Q: The target is a PilZ domain-containing protein from Pseudomonadota.

Target sequence: MPTPQRRAAARRRVLKSGAIEFGSEAIPCTVRSLSAEGAGIEVNSPLWFPDRFVLAVDGERHECRVVWKKERRVGLVFD

Starting minibinder sequence: MSKKSKRYINMAKEFLDDLGDLDVKIEIIEENGKYIIKFYEIEDGEESDSNYMAFFYTKEEMEEFLKLLQ

The predicted pose of the binder on its target:
């Protein structure tokens, strides 16, 4: 009984195609980790994007904010 | 502190943990109403260019994150 269920969502490693969407723009990205609370993505495009946008992945859309950047990797928190 | 702030801080910590045990210096910058923590890796006694940044929208959020670094 000492293994209680936790609500904290751990990010799972995945490898999925996604898109950064803002205004009329869409920038492709790779979703490398994903949970109910956020995502880690990799963006190979040199195009600028804002720190708030919609992440499209698995046919779902997540309003999100940037929390972290390292080179081409970006950490996101979902609204 | 709000639920959104707690989630934001936790995600910032998860991204830092993905980097492993870092030997770093930090720099705190306030810009455009945001608080930015830049992390400078130390390699063989030299600072590298910083490409690590965590973004916080309130000082309270940044301070809570810093407590997690201990």
């Amino acid at each position: 009984m000492p293994t209680p269920q936790r609500r904290a969502a751990a990010r799972r490693r995945v490898l999925k195609s996604g898109a950064i969407e803002f205004g009329s723009e869409a920038i492709p990205c790779t979703v490398r980790s994903l949970s109910a609370e956020g995502a880690g993505i990799e963006v190979n495009s040199p195009l600028w994007f804002p720190d708030r946008f919609v992440l499209a992945v698995d046919g779902e859309r997540h309003e999100c904010r940037v929390v972290w950047k390292k080179e081409r990797r970006v950490g996101l928190v979902f609204d | 502190m709000s639920k959104k702030s707690k989630r934001y801080i936790n995600m910032a910590k998860e991204f830092l943990d993905d980097l492993g045990d870092l030997d770093v210096k930090i720099e705190i910058i306030e810009e455009n109403g945001k608080y930015i923590i830049k992390f400078y890796e130390i390699e063989d006694g030299e600072e590298s260019d910083s490409n690590y940044m965590a973004f916080f929208y309130t000082k309270e959020e940044m301070e809570e994150f810093l407590k997690l670094l201990q």

Every structure and binding outcome here comes from computation, not experiment.

What would you expect A54L, in the binder's third strand, to do to binding strength?

A: Probably strengthen it. The starting binder has no reliably predicted position on the target, whereas this mutant docks with Leu54 just grazing the target's Val67 and Trp68. Leucine may reach this hydrophobic patch better than alanine, though such light contact is only a partial explanation. The mutant becomes the parent sequence, on which further substitutions are made.

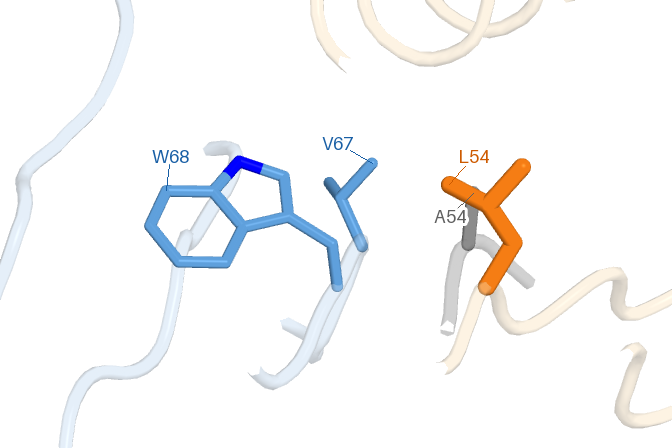
A54L beside target Val67 and Trp68, with the old side chain gray, the new one orange and target residues blue. In every panel, a dashed line is a polar contact in that particular model; the description keeps to bonds found in a majority of the models.

Q: Relative to the parent sequence, would F55V together with Y57T be expected to raise or lower binding?

A: Lower it sharply, most likely. In the parent, binder Phe55 rests against target Val66, Val67 and Lys69 and pairs its backbone with Val67. The binder's loop residue Tyr57 touches target Asp51 and Arg65 and hydrogen-bonds to Val66's backbone. With both rings replaced by small branched side chains, no dependable complex emerges. Neither substitution can be blamed individually, and both are dropped.

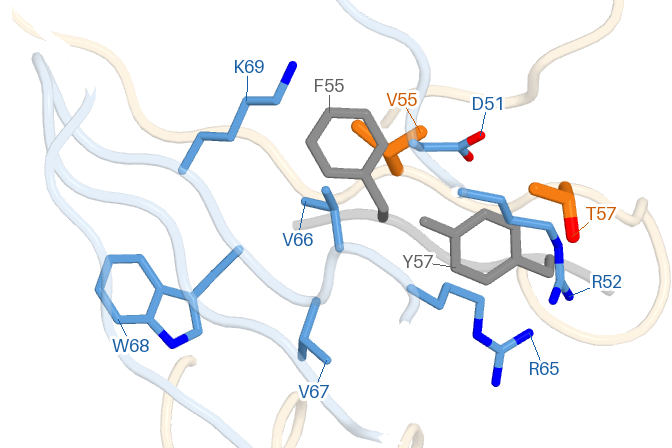
F55V and Y57T with target Asp51, Arg65, Val66, Val67 and Lys69.

Q: Does Y57P compromise predicted binding?

A: Yes, severely: the binder can no longer be placed with any certainty. Proline cannot reproduce tyrosine's hydrogen bond to target Val66 or its reach toward Asp51 and Arg65, and it may also distort the loop. Tyr57 stays.

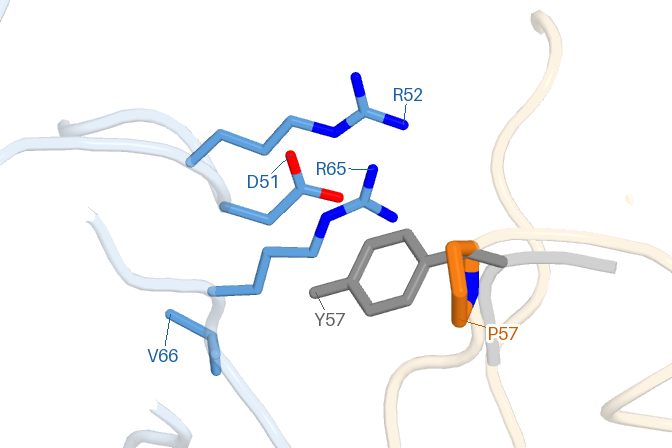
Y57P with target Asp51, Arg52, Arg65 and Val66.

Q: Tell me whether Y52F, in the third strand, affects binding.

A: It seems to: predicted binding improves greatly. Both rings lie against target Lys70, but now binder Phe15 and Leu19 also meet that lysine, and binder Asp18 forms a salt bridge with the target's Arg7. Removing the hydroxyl may let nonpolar side chains gather around the lysine's hydrocarbon stem. Y52F joins the parent sequence.

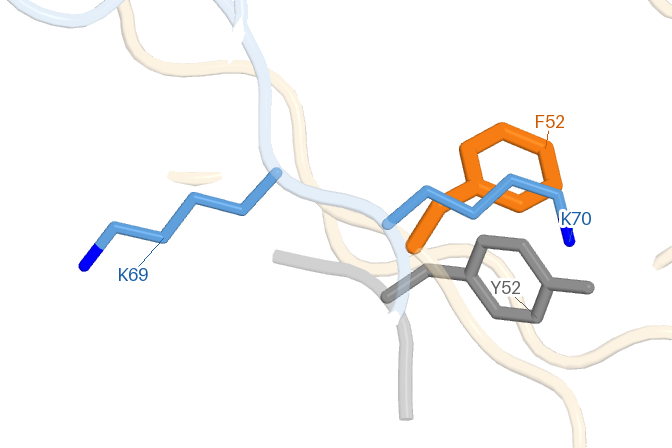
Y52F beside target Lys69 and Lys70.

Q: What would you expect F15V, in the first helix, to do to binding, if anything?

A: Probably weaken it a great deal. Binder Phe15 spans target Trp68 and Lys70, while valine reaches only Trp68. Binder Phe52 picks up Trp68, but Leu19, Lys34 and Leu54 lose their packing against target Lys70, Asp51 and Trp68, respectively. The large ring appears to hold this cluster together, and it stays.

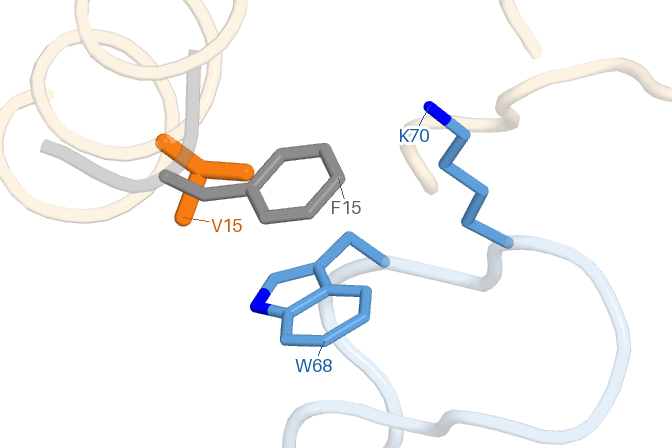
F15V with target Trp68 and Lys70.

Q: Would M53K be expected to raise or lower binding?

A: Lower it substantially, most likely. This third-strand position keeps its backbone hydrogen bond with target Lys69, but methionine's packing against that residue disappears, as does binder Asp18's salt bridge. One positive side chain beside another is plausibly unfavorable. The parent keeps Met53.

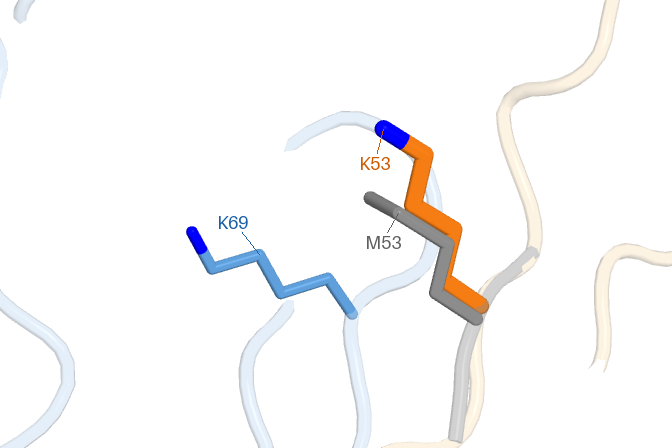
M53K next to target Lys69.

Q: Does M11I compromise modelled binding relative to the parent sequence?

A: Yes, the computed loss is large. In the first helix, methionine touches target Val77, and isoleucine adds Val67. However, binder Phe55 stops packing against Val67, binder Lys34 stops packing against target Asp51, and binder Asp18 loses its salt bridge. The branched side chain may unsettle its neighbors in this setting. The mutant is set aside.

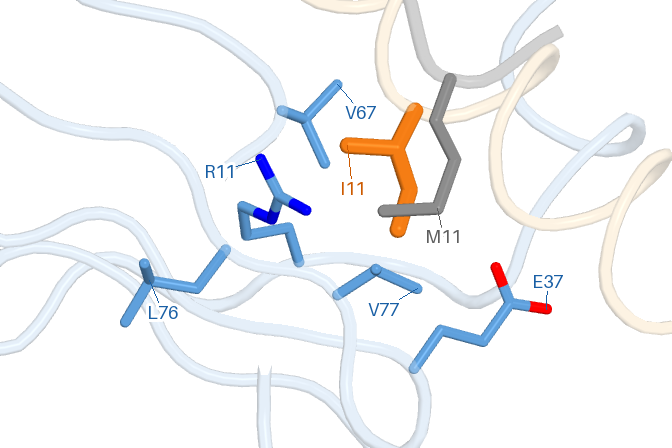
M11I with target Val67, Leu76 and Val77.

Q: Tell me whether Y57F changes binding.

A: It seems to: modelled binding weakens markedly. Phenylalanine still meets target Arg65 and adds Asp51 and Arg52, but without the hydroxyl it cannot hydrogen-bond to Val66's backbone. That bond appears to be worth more than the extra packing, so tyrosine remains.

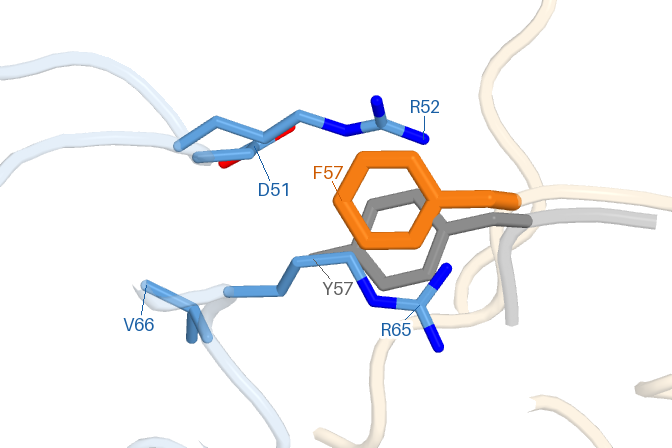
Y57F among target Asp51, Arg52, Arg65 and Val66.

Q: What would you expect Y8I combined with M11I to do to binding?

A: Probably strengthen it. Both helix isoleucines sit on target Val67 and Val77. Binder Tyr8's contact with target Arg65 and its hydrogen bond to Val66 are gone, while binder Lys4 gains a salt bridge with target Asp79 and lies against Arg65 despite their like charges. Since M11I alone is unfavorable, shrinking position 8 may make room for it, though Y8I alone is untested. Both substitutions enter the parent sequence.

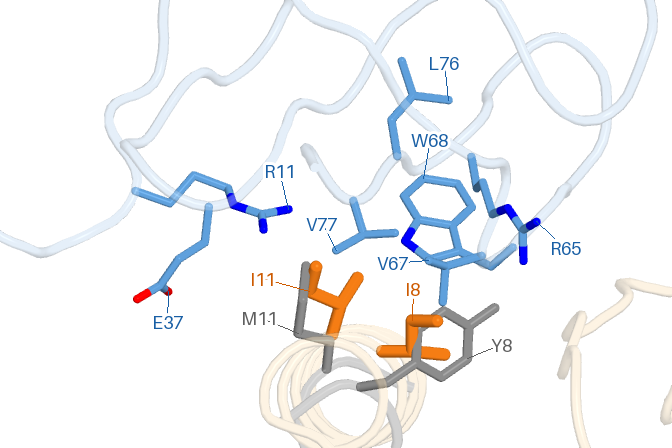
Y8I and M11I with target Arg65, Val67, Trp68 and Val77.

Q: In this new parent sequence, would F15V be predicted to raise or lower binding?

A: Lower it, most likely. Valine again keeps target Trp68 and loses Lys70, and binder Glu41 loses its salt bridge to that lysine. A new backbone hydrogen bond between binder Asn51 and target Glu71 apparently does not compensate. Phe15 stays.

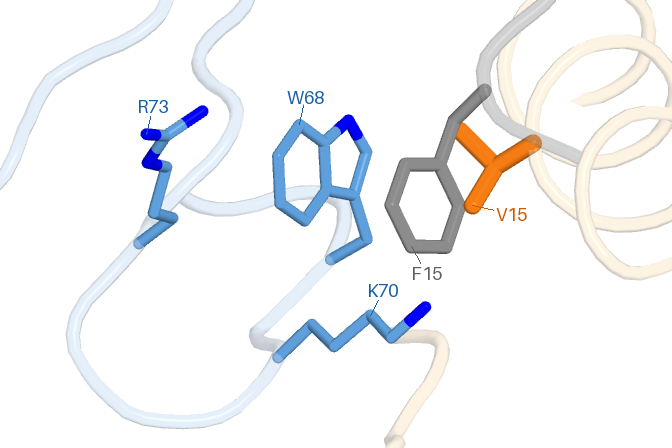
F15V beside target Trp68, Lys70 and Arg73.

Q: Does F15N compromise computed binding?

A: Yes, it is predicted to compromise it badly. Asparagine likewise reaches only target Trp68, and the salt bridges from binder Lys4 and Glu41 both vanish. A short polar amide seems a poor replacement for a ring lying between tryptophan and a lysine stem. The parent is unchanged.

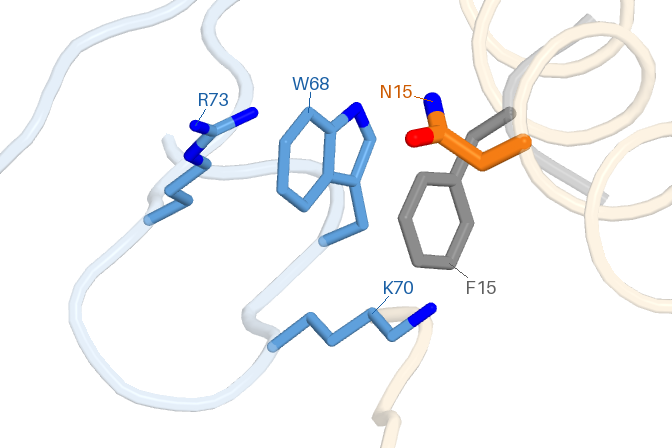
F15N with target Trp68, Lys70 and Arg73.

Q: Tell me whether R7M, in the binder's first helix, affects binding.

A: It doesn't appear to in the prediction. Arginine touches target Glu37 and hydrogen-bonds to Phe78's backbone, while methionine touches Glu37 and Val77. Binder Lys4 takes over the bond to Phe78, giving up its Asp79 salt bridge and its closeness to Arg65. These trades may cancel out, and the parent keeps Arg7.

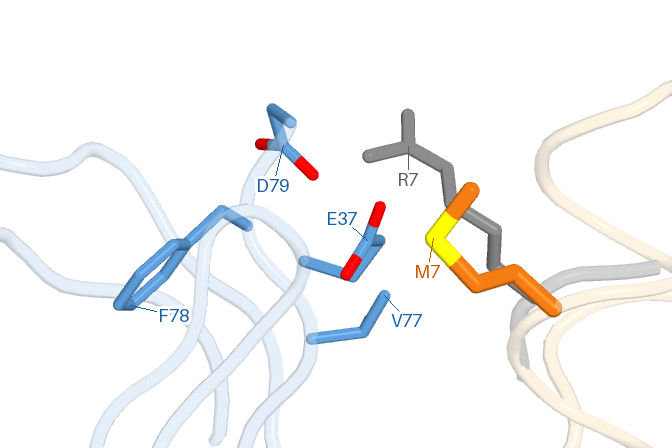
R7M with target Glu37, Val77, Phe78 and Asp79.

Q: What do you expect F52Q to do to binding strength?

A: Probably weaken it considerably. Glutamine still touches target Lys70, as phenylalanine does, but binder Glu41's salt bridge to that lysine is lost. A flexible polar side chain may hold the lysine in place less well than a flat nonpolar ring. Phe52 is retained.

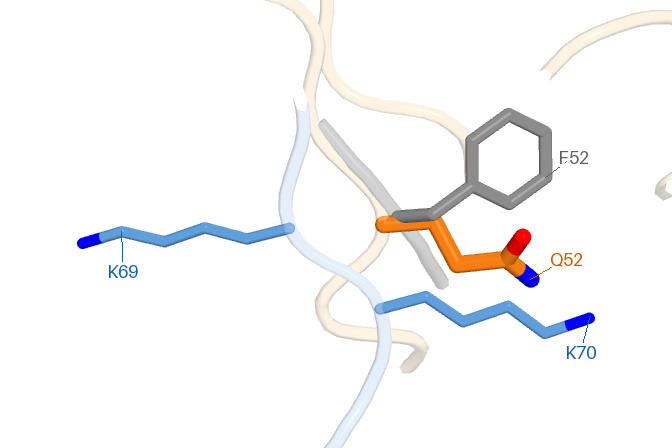
F52Q beside target Lys69 and Lys70.

Q: Would R7K plus Y57F be expected to raise or lower binding?

A: Lower it, most likely. Binder Lys7 touches target Glu37 and Val77, and Phe57 stays against target Arg65, but the old side chains' hydrogen bonds to the Phe78 and Val66 backbones are both missing. This agrees with the earlier Y57F mutant, although the share due to R7K is unknown. Neither is kept.

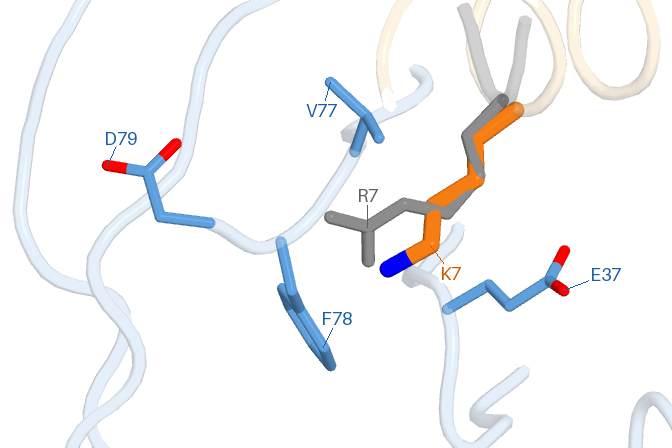
R7K with target Glu37, Val77, Phe78 and Asp79.

Q: Does F52W compromise modelled binding?

A: Yes, a steep drop is predicted. Tryptophan maintains the contact with target Lys70, but binder Phe15 loses its own, and binder Lys4 and Lys34 lose packing farther away. The bigger ring may crowd the cluster around Lys70, so phenylalanine stays.

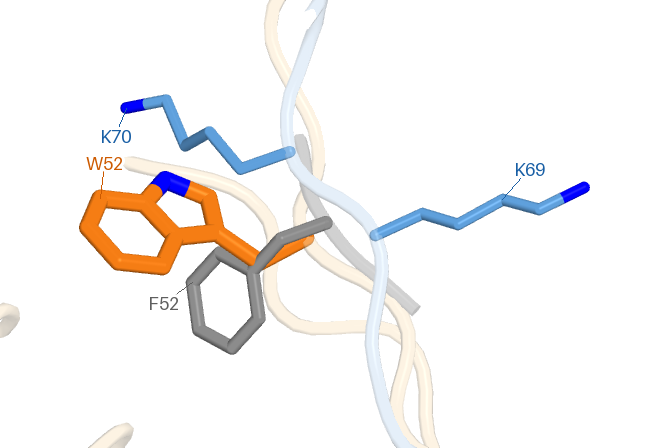
F52W next to target Lys69 and Lys70.

Q: Tell me whether I11S has any effect on binding.

A: It seems to: computed binding is much weaker. Binder Ile11 sits against target Val67 and Val77, whereas serine only brushes them and Trp68. Binder Arg7 also slips off target Glu37. A small polar residue probably leaves the valines poorly covered. Ile11 remains.

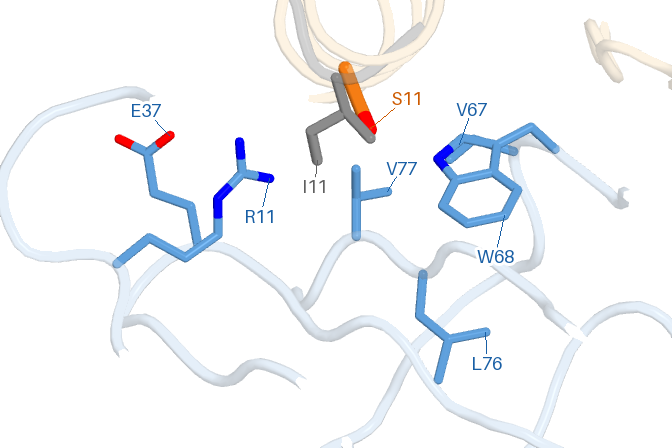
I11S with target Glu37, Val67, Trp68 and Val77.

Q: What would you expect I8F to do to binding, if anything?

A: Probably weaken it drastically. Isoleucine fits against target Val67 and Val77, but the phenylalanine mutant has no trustworthy docked arrangement. A ring here may be too bulky alongside binder Ile11, which would also fit the poor result for Tyr8 with Ile11. The parent keeps Ile8.

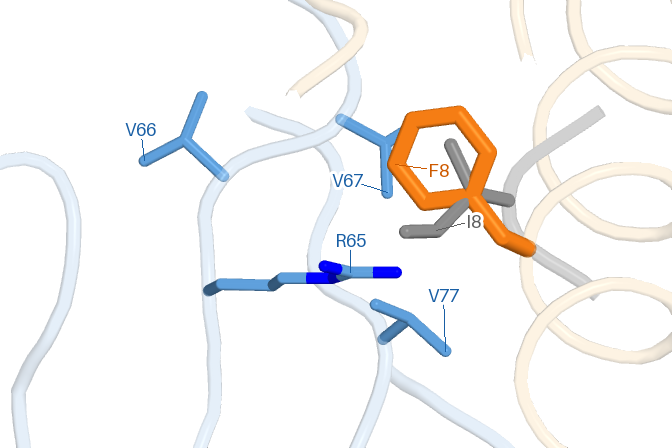
I8F with target Arg65, Val66, Val67 and Val77.

Q: Is A12M, in the same helix, predicted to raise or lower binding?

A: Lower it greatly, most likely. Alanine hardly reaches target Val67. Methionine does reach it, but binder Ile11 loses that valine, and binder Lys4 and Arg7 stop packing against target Arg65 and Glu37. The longer side chain seems to compete for occupied space, and it is not adopted.

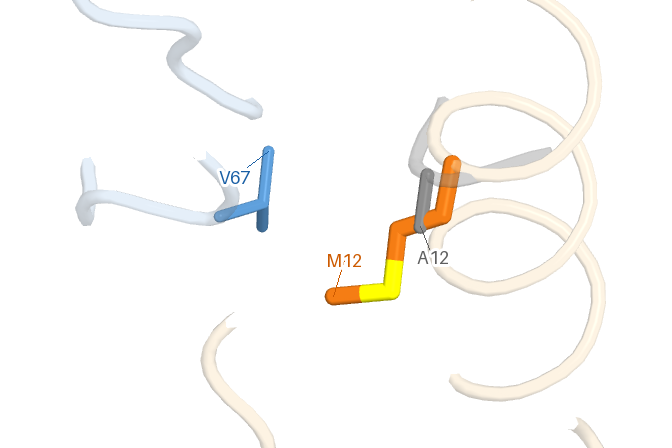
A12M beside target Val67.

Q: Does L54A compromise predicted binding relative to the parent sequence?

A: Yes, heavily. Binder Leu54 now rests on target Trp68, while alanine only skims it and Val67. The binder shifts, its Asp18 gaining a salt bridge with target Arg73 as its Glu41 loses the one with Lys70. Leucine's bulk probably helps seat the third strand, and it stays.

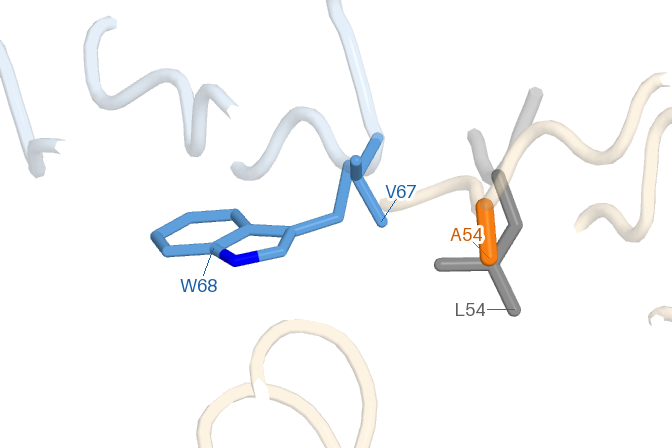
L54A with target Val67 and Trp68.

Q: Which sequence comes out best overall?

A: The one carrying Y8I, M11I, Y52F and A54L. It is predicted to bind far better than the starting binder, through a confidently modelled interface.

Final sequence: MSKKSKRIINIAKEFLDDLGDLDVKIEIIEENGKYIIKFYEIEDGEESDSNFMLFFYTKEEMEEFLKLLQ

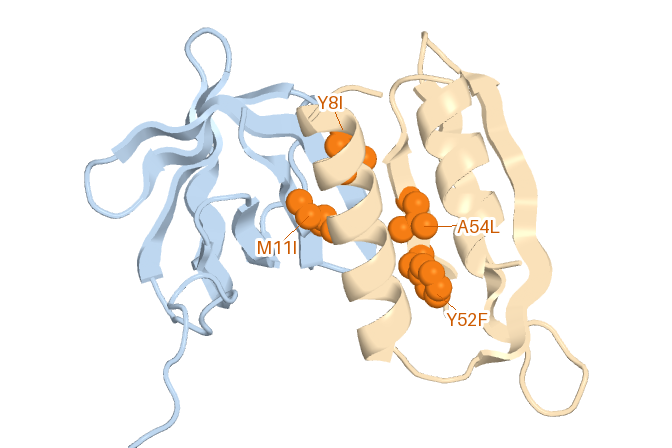
The whole final complex, with the target pale blue, the binder pale orange and side chains that differ from the start as orange spheres.

Q: What does this target want from a binder?

A: The predictions favor a strand paired with the target's own, with a helix covering the adjacent hydrophobic surface. Binder Met53 and Phe55 make the backbone hydrogen bonds to target Lys69 and Val67, Leu54 supplies nonpolar bulk against Trp68, and Tyr57 offers its hydroxyl to Val66's backbone.

On the helix, they favor isoleucines at 8 and 11 as a pair over target Val67 and Val77, with a small residue at 12. Around target Lys70, they favor phenylalanines at binder positions 15 and 52, accompanied by Leu19 and a salt bridge from Glu41. Binder Lys4 and Lys34 pair with target Asp79 and Asp51, and position 7 tolerates methionine in place of arginine.

They argue against a ring at 8 alongside Ile11, small or polar residues at 11 and 15, a long side chain at 12, a more polar or larger one at 52, lysine at 53, alanine at 54 and loss of the hydroxyl at 57.